The binder covers a patch of the bacterial large ribosomal subunit protein uL11 made of one helix, the loop leading into it, a proline-rich loop on one side and the start of a strand on the other. The surface mixes nonpolar side chains with charges and exposed backbone.

Target sequence: MAKKVRRVLTLQIKAGTANPAPPVGTALGPQGINIMDFCKAYNEQTKGMDGIVPARITVFEDRSFTFVLKTPPVSDLLRRAAGIPKGSSKNKVQPAGSVSSAQVRQIAEQKLPDLNTTDLAQAMKIVEGSARSMGIEVK

Starting minibinder, 80 residues: PRPLTESEKKKLIEKLESSKGKDSFYIAFDLVDLLYKITGLSRNSDDYIPYSNGIAEIYWRYGKDLKEFKRKIREFLLSQ

Predicted starting complex, target first:
């Protein structure tokens, strides 16, 4: 039967870099769960990813936990789709790269579970708006 | 938590001392993996978590100094 939830928390972690140092250890240590087990599982699930991949962690009263990876921020998804390295963007008027409408749809579909809407068209407008603010063309 | 057996301590210390060319982060993970394999304890149990989190804390406090990290890990394991 379902375990009793003690706490739910979300950590912002760069993909593949979870370790026992703050903020991971300071957030999870007081919960009494296996910090190293979380770090190993997170790093394995984010292997090959880049950028921030948040983890929503559910801690149960029996000291077990589960977590789900939240979708990366829309800006990270767009940067990857356009082929833009993180940290090298100049945020100038000139486009830094481009994405297709099919890529916008794919990102919007991936992001839908994290949005407060089930309307793909609205999700696509959100993704397109983010692309424009980043200087990424939607073709 | 359940005391570690002398065989378990020996295996963990051998792993620690044979770790060549690795930094403290990877050594900590190798030890935690070996701890699980040799004890068979549930990784969410009160018999396992104090050991795994103890290693994690030593990594956090001493991991930048490999020699001190290894010394503190050895002391921790032998005191169990």
């Amino acid at each position: 039967m379902a375990k009793k939830v003690r706490r739910v928390l979300t950590l912002q972690i760069k993909a593949g870099t979870a370790n026992p140092a703050p903020p991971v250890g300071t957030a999870l240590g007081p919960q009494g769960i296996n910090i190293m087990d979380f770090c190993k599982a997170y790093n394995e699930q984010t292997k090959g990813m880049d950028g921030i991949v948040p983890a929503r962690i559910t801690v149960f009263e029996d000291r077990s936990f589960t977590f789900v990876l939240k979708t990366p921020p829309v800006s990270d998804l767009l940067r990857r789709a356009a082929g833009i390295p993180k940290g090298s963007s100049k945020n100038k008027v000139q486009p830094a790269g481009s994405v297709s409408s099919a890529q916008v749809r794919q990102i919007a579909e991936q992001k839908l579970p994290d949005l407060n809407t089930t309307d793909l068209a609205q999700a696509m407008k959100i993704v397109e708006g983010s692309a424009r603010s980043m200087g990424i063309e939607v073709k | 938590p359940r005391p570690l057996t002398e065989s378990e301590k020996k295996k963990l210390i051998e792993k620690l001392e044979s770790s060549k060319g690795k930094d403290s982060f990877y050594i900590a993970f190798d030890l935690v993996d070996l701890l699980y394999k040799i004890t068979g304890l549930s990784r969410n149990s009160d018999d396992y978590i104090p050991y795994s989190n103890g290693i994690a804390e030593i990594y956090w406090r001493y991991g930048k100094d490999l020699k001190e990290f290894k010394r503190k890990i050895r002391e921790f394991l032998l005191s169990q």

The binder meets this patch with its second and third helices and the loop between them. All structures and outcomes here are computed predictions, and none has been measured. Each design makes one swap in the running best, which at first is the starting sequence.

The I49K variant is predicted to bind the target worse. Ile49, on the binder's third helix, rests against the target's Ile33, Asn34 and Arg63. With lysine the binder cannot be placed reliably, so I can only infer that a positive charge is unwelcome beside that arginine.

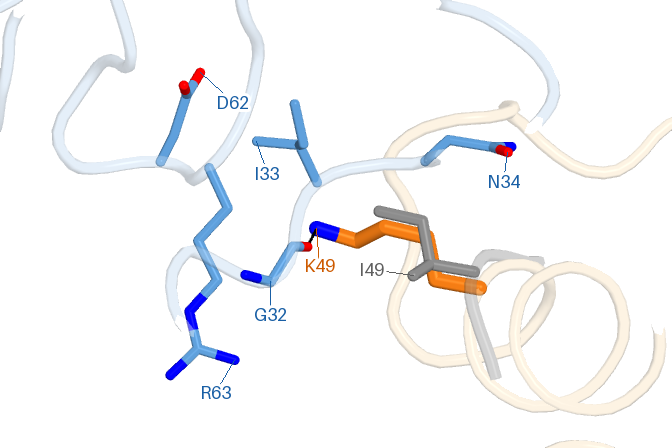
I49K beside target residues Ile33, Asn34 and Arg63, with the old side chain gray, the new one orange and the target blue. Throughout, dashed lines are the polar contacts of just the one model drawn; the text follows the consensus of the predictions, so the two can differ.

N53D appears to compromise predicted binding. The binder's Asn53, a turn further along, hydrogen-bonds to the backbone of target Ile33 and Ile35 and leans on the latter. The new complex is too uncertain to read, but aspartate lacks the amide's donor group and would plausibly be a poor partner for backbone carbonyls.

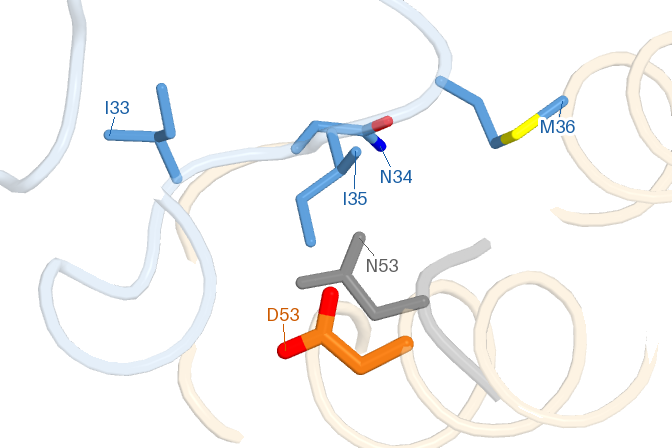
N53D with the target stretch from Ile33 to Met36.

R43G, in the binder's connecting loop, is expected to disfavor binding. Arg43 makes a salt bridge to target Asp37 and a backbone hydrogen bond to target Asn34. No dependable arrangement emerges for the variant, though glycine cannot make the salt bridge and may also loosen the loop.

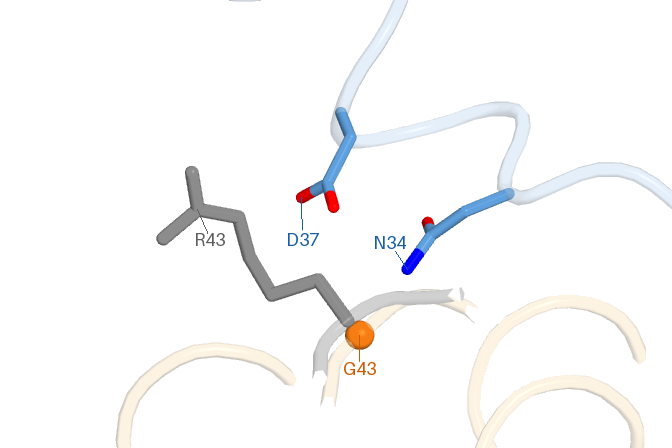
R43G with target Asn34 and Asp37.

Owing to W60A, the modelled complex strengthens greatly. Trp60, on the binder's third helix, lies against the target's Ala21, Pro22 and Thr26, whereas alanine touches target Pro20. Elsewhere, binder Arg43 now packs against its salt-bridge partner, Asp37. My reading is that the bulky indole, for all its contacts, keeps the binder from settling against the proline-rich loop. This design becomes the running best.

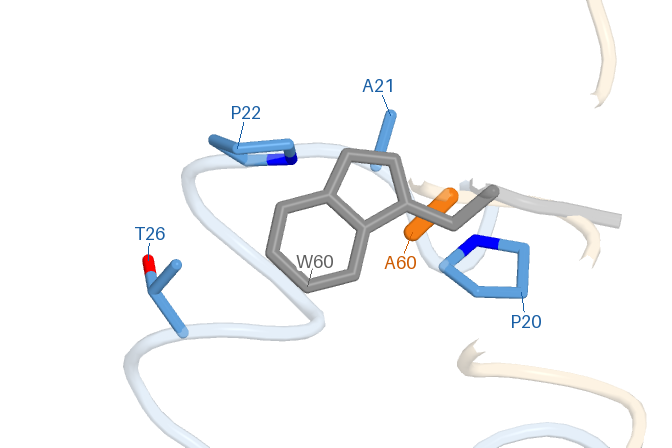
W60A with target Pro20, Ala21, Pro22 and Thr26.

Predicted binding after F25L is improved. In the running best, Phe25 on the binder's second helix touches target Asn19, Pro20 and Met36, and leucine keeps only Asn19. However, polar links seen in the starting complex return: the salt bridge from binder Asp33 to target Lys40, and the hydrogen bond from binder Ser52 to target Asn34. A smaller side chain may let the helices seat better. The swap is carried forward with W60A.

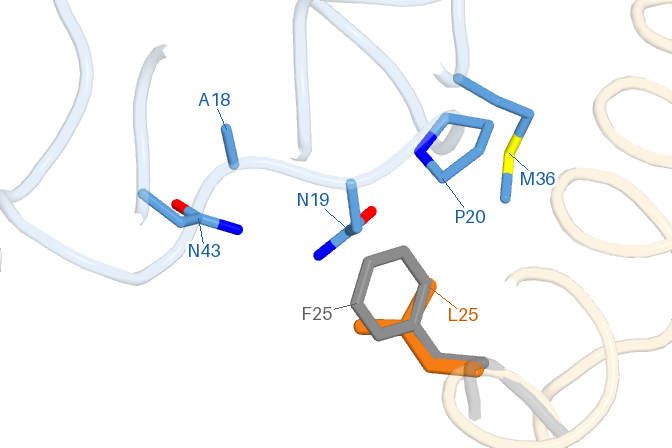
F25L with target Asn19, Pro20 and Met36.

The call for F29I is that computed binding is sharply down. Phe29, on the binder's second helix, spreads across Met36, Cys39 and Lys40 of the target helix. Isoleucine reaches only the methionine, and binder Ser52 loses its bond to target Asn34. A shorter, branched side chain apparently cannot cover what the flat ring does.

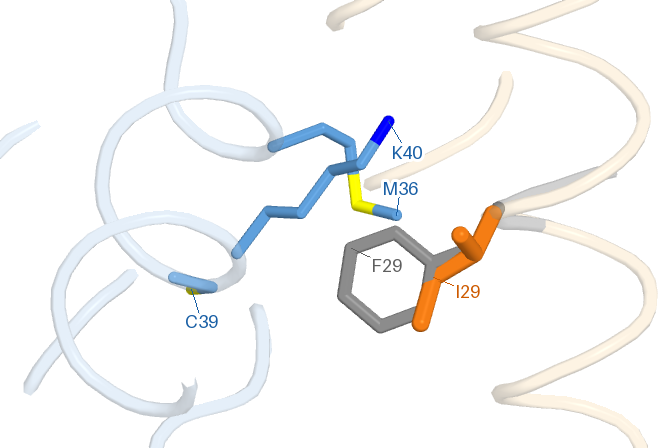
F29I with target Met36, Cys39 and Lys40.

The F29L variant is predicted to bind worse. Leucine generally suits a helix better than isoleucine, which may be why the penalty is milder, but it too holds only target Met36 and gives up Cys39 and Lys40. Hydrophobicity alone seems insufficient here, and the binder keeps Phe29.

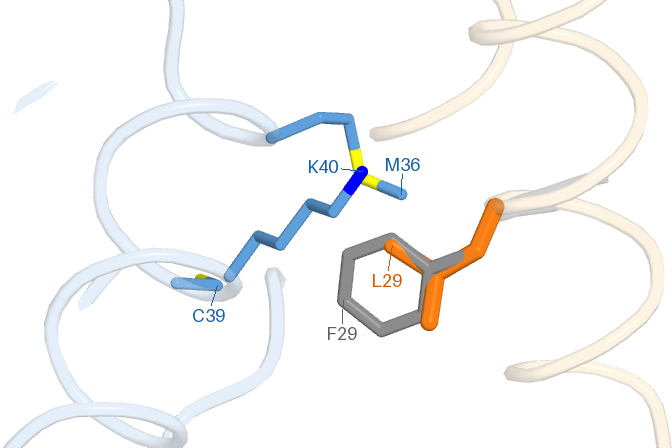
F29L facing Met36, Cys39 and Lys40 on the target helix.

In the calculation, Y48F appears to boost binding. This residue on the binder's third helix only grazes target Asn34, with or without its hydroxyl, so its own contacts do not explain the gain. Binder Ala28 picks up a contact with target Met36, perhaps through a small shift in seating. Y48F joins W60A and F25L in the running best.

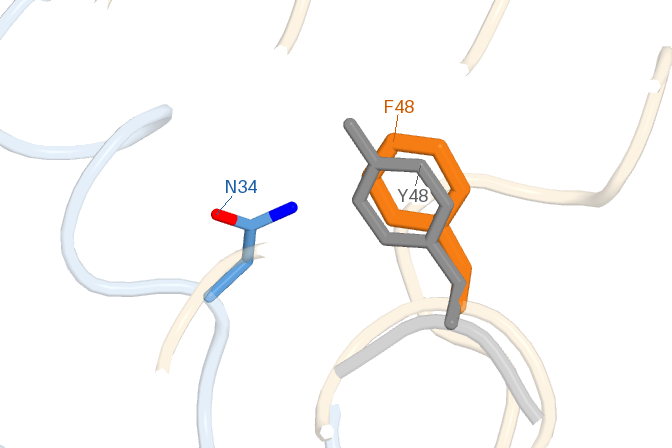
Y48F near target Asn34.

F29D, on the binder's contact face, disfavors binding in the model. Aspartate still touches target Met36 and forms a salt bridge with target Lys40, but the packing on target Cys39 goes, as does the bond from binder Ser52 to target Asn34. An exposed ion pair probably does not repay the loss of the ring's broad nonpolar surface.

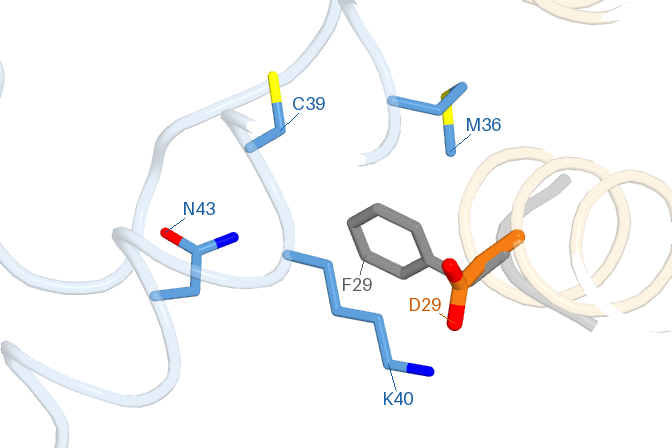
F29D with target Met36, Cys39, Lys40 and Asn43.

With Y59F, the modelled complex stays about as strong as before. Either ring, at this position on the binder's third helix, lies against target Asn19 and Pro20, suggesting that the hydroxyl adds little. The running best retains Tyr59.

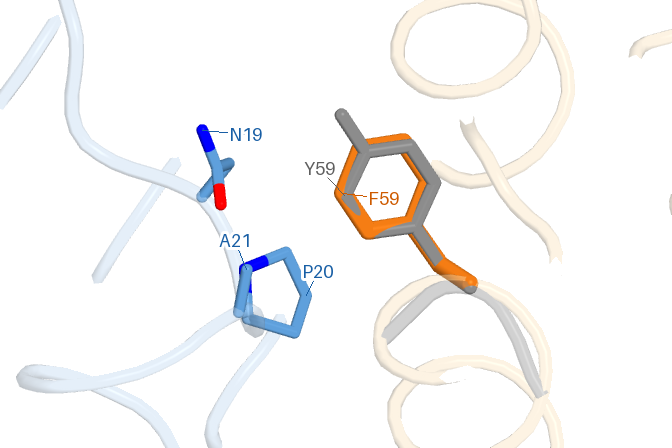
Y59F with target Asn19, Pro20 and Ala21.

Expected binding after I49H is much reduced. Histidine keeps isoleucine's contacts with target Ile33 and Arg63 and adds a hydrogen bond to the backbone of target Gly32, but it no longer packs against target Asn34. Binder Arg43 and Ser52 both lose their hydrogen bonds to that asparagine, and binder Asn53 stops packing against target Ile35. The new bond seems to come at the expense of the surrounding network.

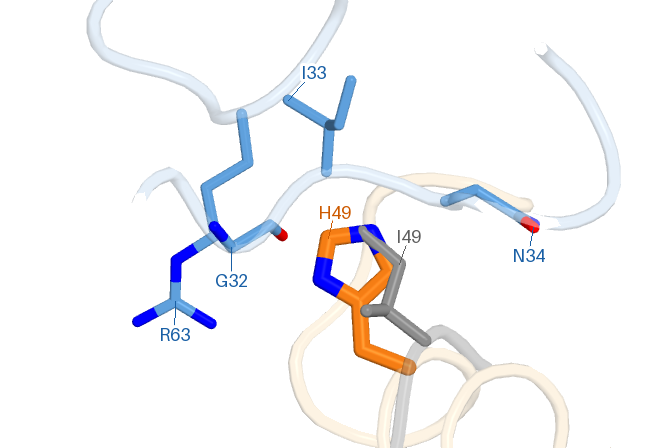
I49H with target Gly32, Ile33, Asn34 and Arg63.

For N44L, the prediction is that binding is down. Leucine touches target Ser64 just as the binder's loop residue Asn44 does, and the losses lie nearby. Binder Arg43 drops its backbone bond to target Asn34, and binder Ile49 comes away from target Ile33 and Asn34. I suspect asparagine supports a loop shape that positions these neighbours.

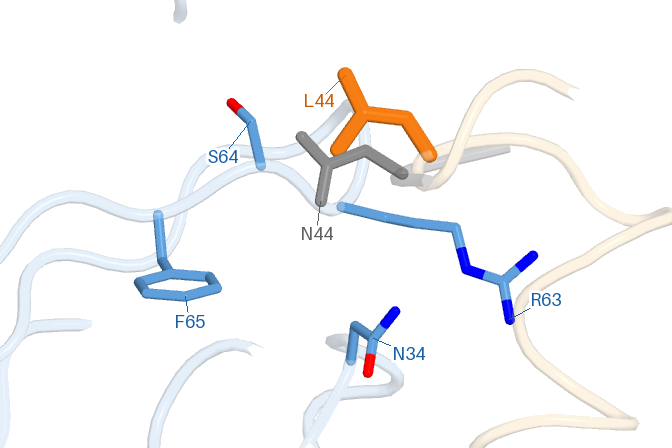
N44L with target Asn34, Arg63, Ser64 and Phe65.

The I49T variant is computed to bind far worse. Threonine is branched like isoleucine but shorter and more polar, and it retains target Asn34 while losing Ile33 and Arg63. Binder Ala28 also parts from target Met36. The site appears to need isoleucine's nonpolar reach.

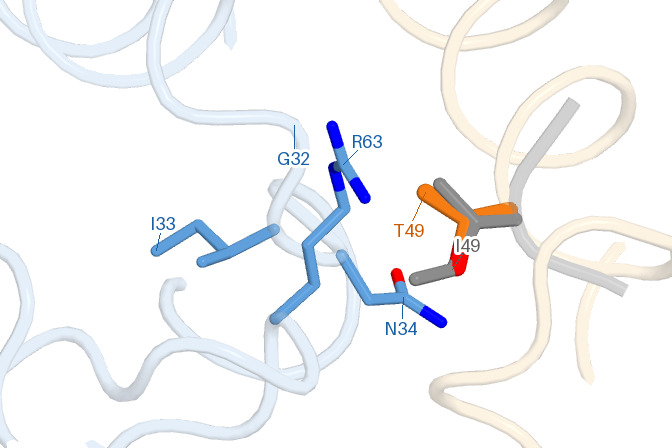
I49T with the target's Gly32 to Asn34 loop and Arg63.

Y59T appears neutral for predicted binding. Threonine keeps target Pro20 and gives up Asn19, while binder Ala60 gains contact with target Pro20 and Ala21 and binder Ala28 loses target Met36. These shifts may offset one another, and an aromatic ring looks dispensable here. The running best is unchanged.

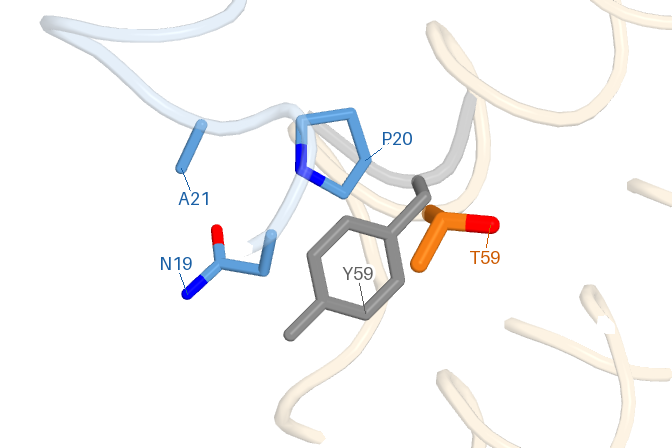
Y59T beside the target loop at Asn19, Pro20 and Ala21.

I49F, within the binding region, strongly disfavors binding in the model. Phenylalanine touches the same target residues as isoleucine, namely Ile33, Asn34 and Arg63. Yet the binder's Ala28, Ser52 and Ala56 lose their contacts with the target's Met36, Asn34 and Ile35, respectively. The larger ring probably props the surfaces apart.

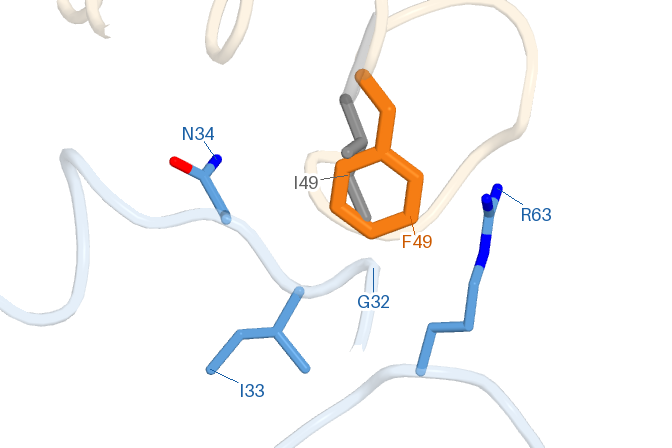
I49F among target residues Gly32, Ile33, Asn34 and Arg63.

Owing to A28Y, the predicted complex weakens greatly. Ala28, on the binder's second helix, sits against target Met36. Tyrosine keeps that contact and extends to target Pro20, but binder Ala56 loses the methionine and binder Ser52 loses its bond to target Asn34. This looks like crowding where there is room for little more than a methyl group.

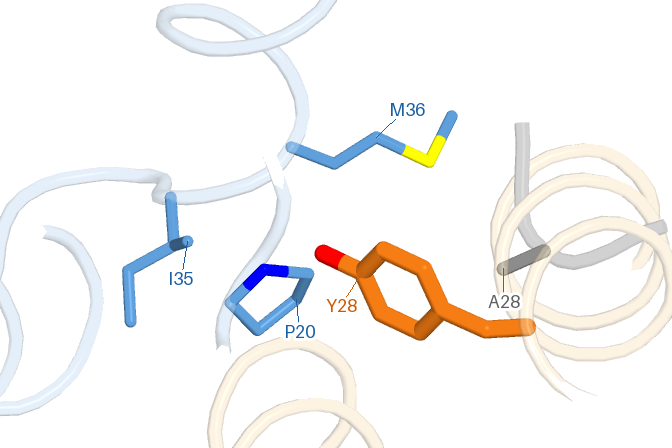
A28Y with target Pro20, Ile35 and Met36.

The best design overall is F25L/Y48F/W60A. Its interface is modelled with confidence, and it is predicted to bind far better than the start.

Final sequence: PRPLTESEKKKLIEKLESSKGKDSLYIAFDLVDLLYKITGLSRNSDDFIPYSNGIAEIYARYGKDLKEFKRKIREFLLSQ

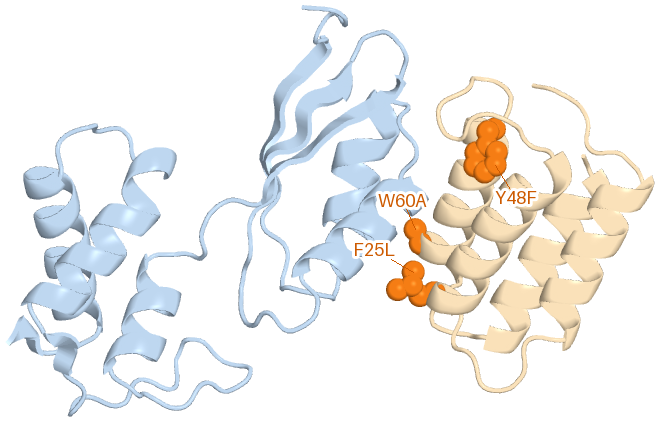
The final complex, with the target pale blue, the binder pale orange and the F25L/Y48F/W60A side chains as orange spheres.

Against this target, the predictions favor a binder that surrounds target Met36 with nonpolar side chains, here Ala28, Phe29, Val32 and Ala56. Binder position 29 does best with a ring broad enough to span the target helix from Met36 to Lys40. Position 49 does best with isoleucine, as the charged, polar and aromatic replacements all fall short.

Around that core, they favor keeping the binder's Arg43 opposite target Asp37, its Asn53 against the target backbone and its Asn44 in the connecting loop. The bond from binder Ser52 to target Asn34 disappears in several poorer designs, although no swap tests it directly. The salt bridges from binder Asp33 and Asp46 to target Lys40 and Arg63 are likewise present but untested.

Near the proline-rich loop, the predictions prefer less bulk on the binder, with leucine at 25 and alanine at 28 and 60, while 59 accepts tyrosine, phenylalanine or threonine. Phenylalanine is preferred to tyrosine at 48, for reasons that remain unclear. They argue against large rings at 25, 28, 49 and 60, and against gaining a local contact at the cost of the packing on target Met36 or the hydrogen bonds to target Asn34.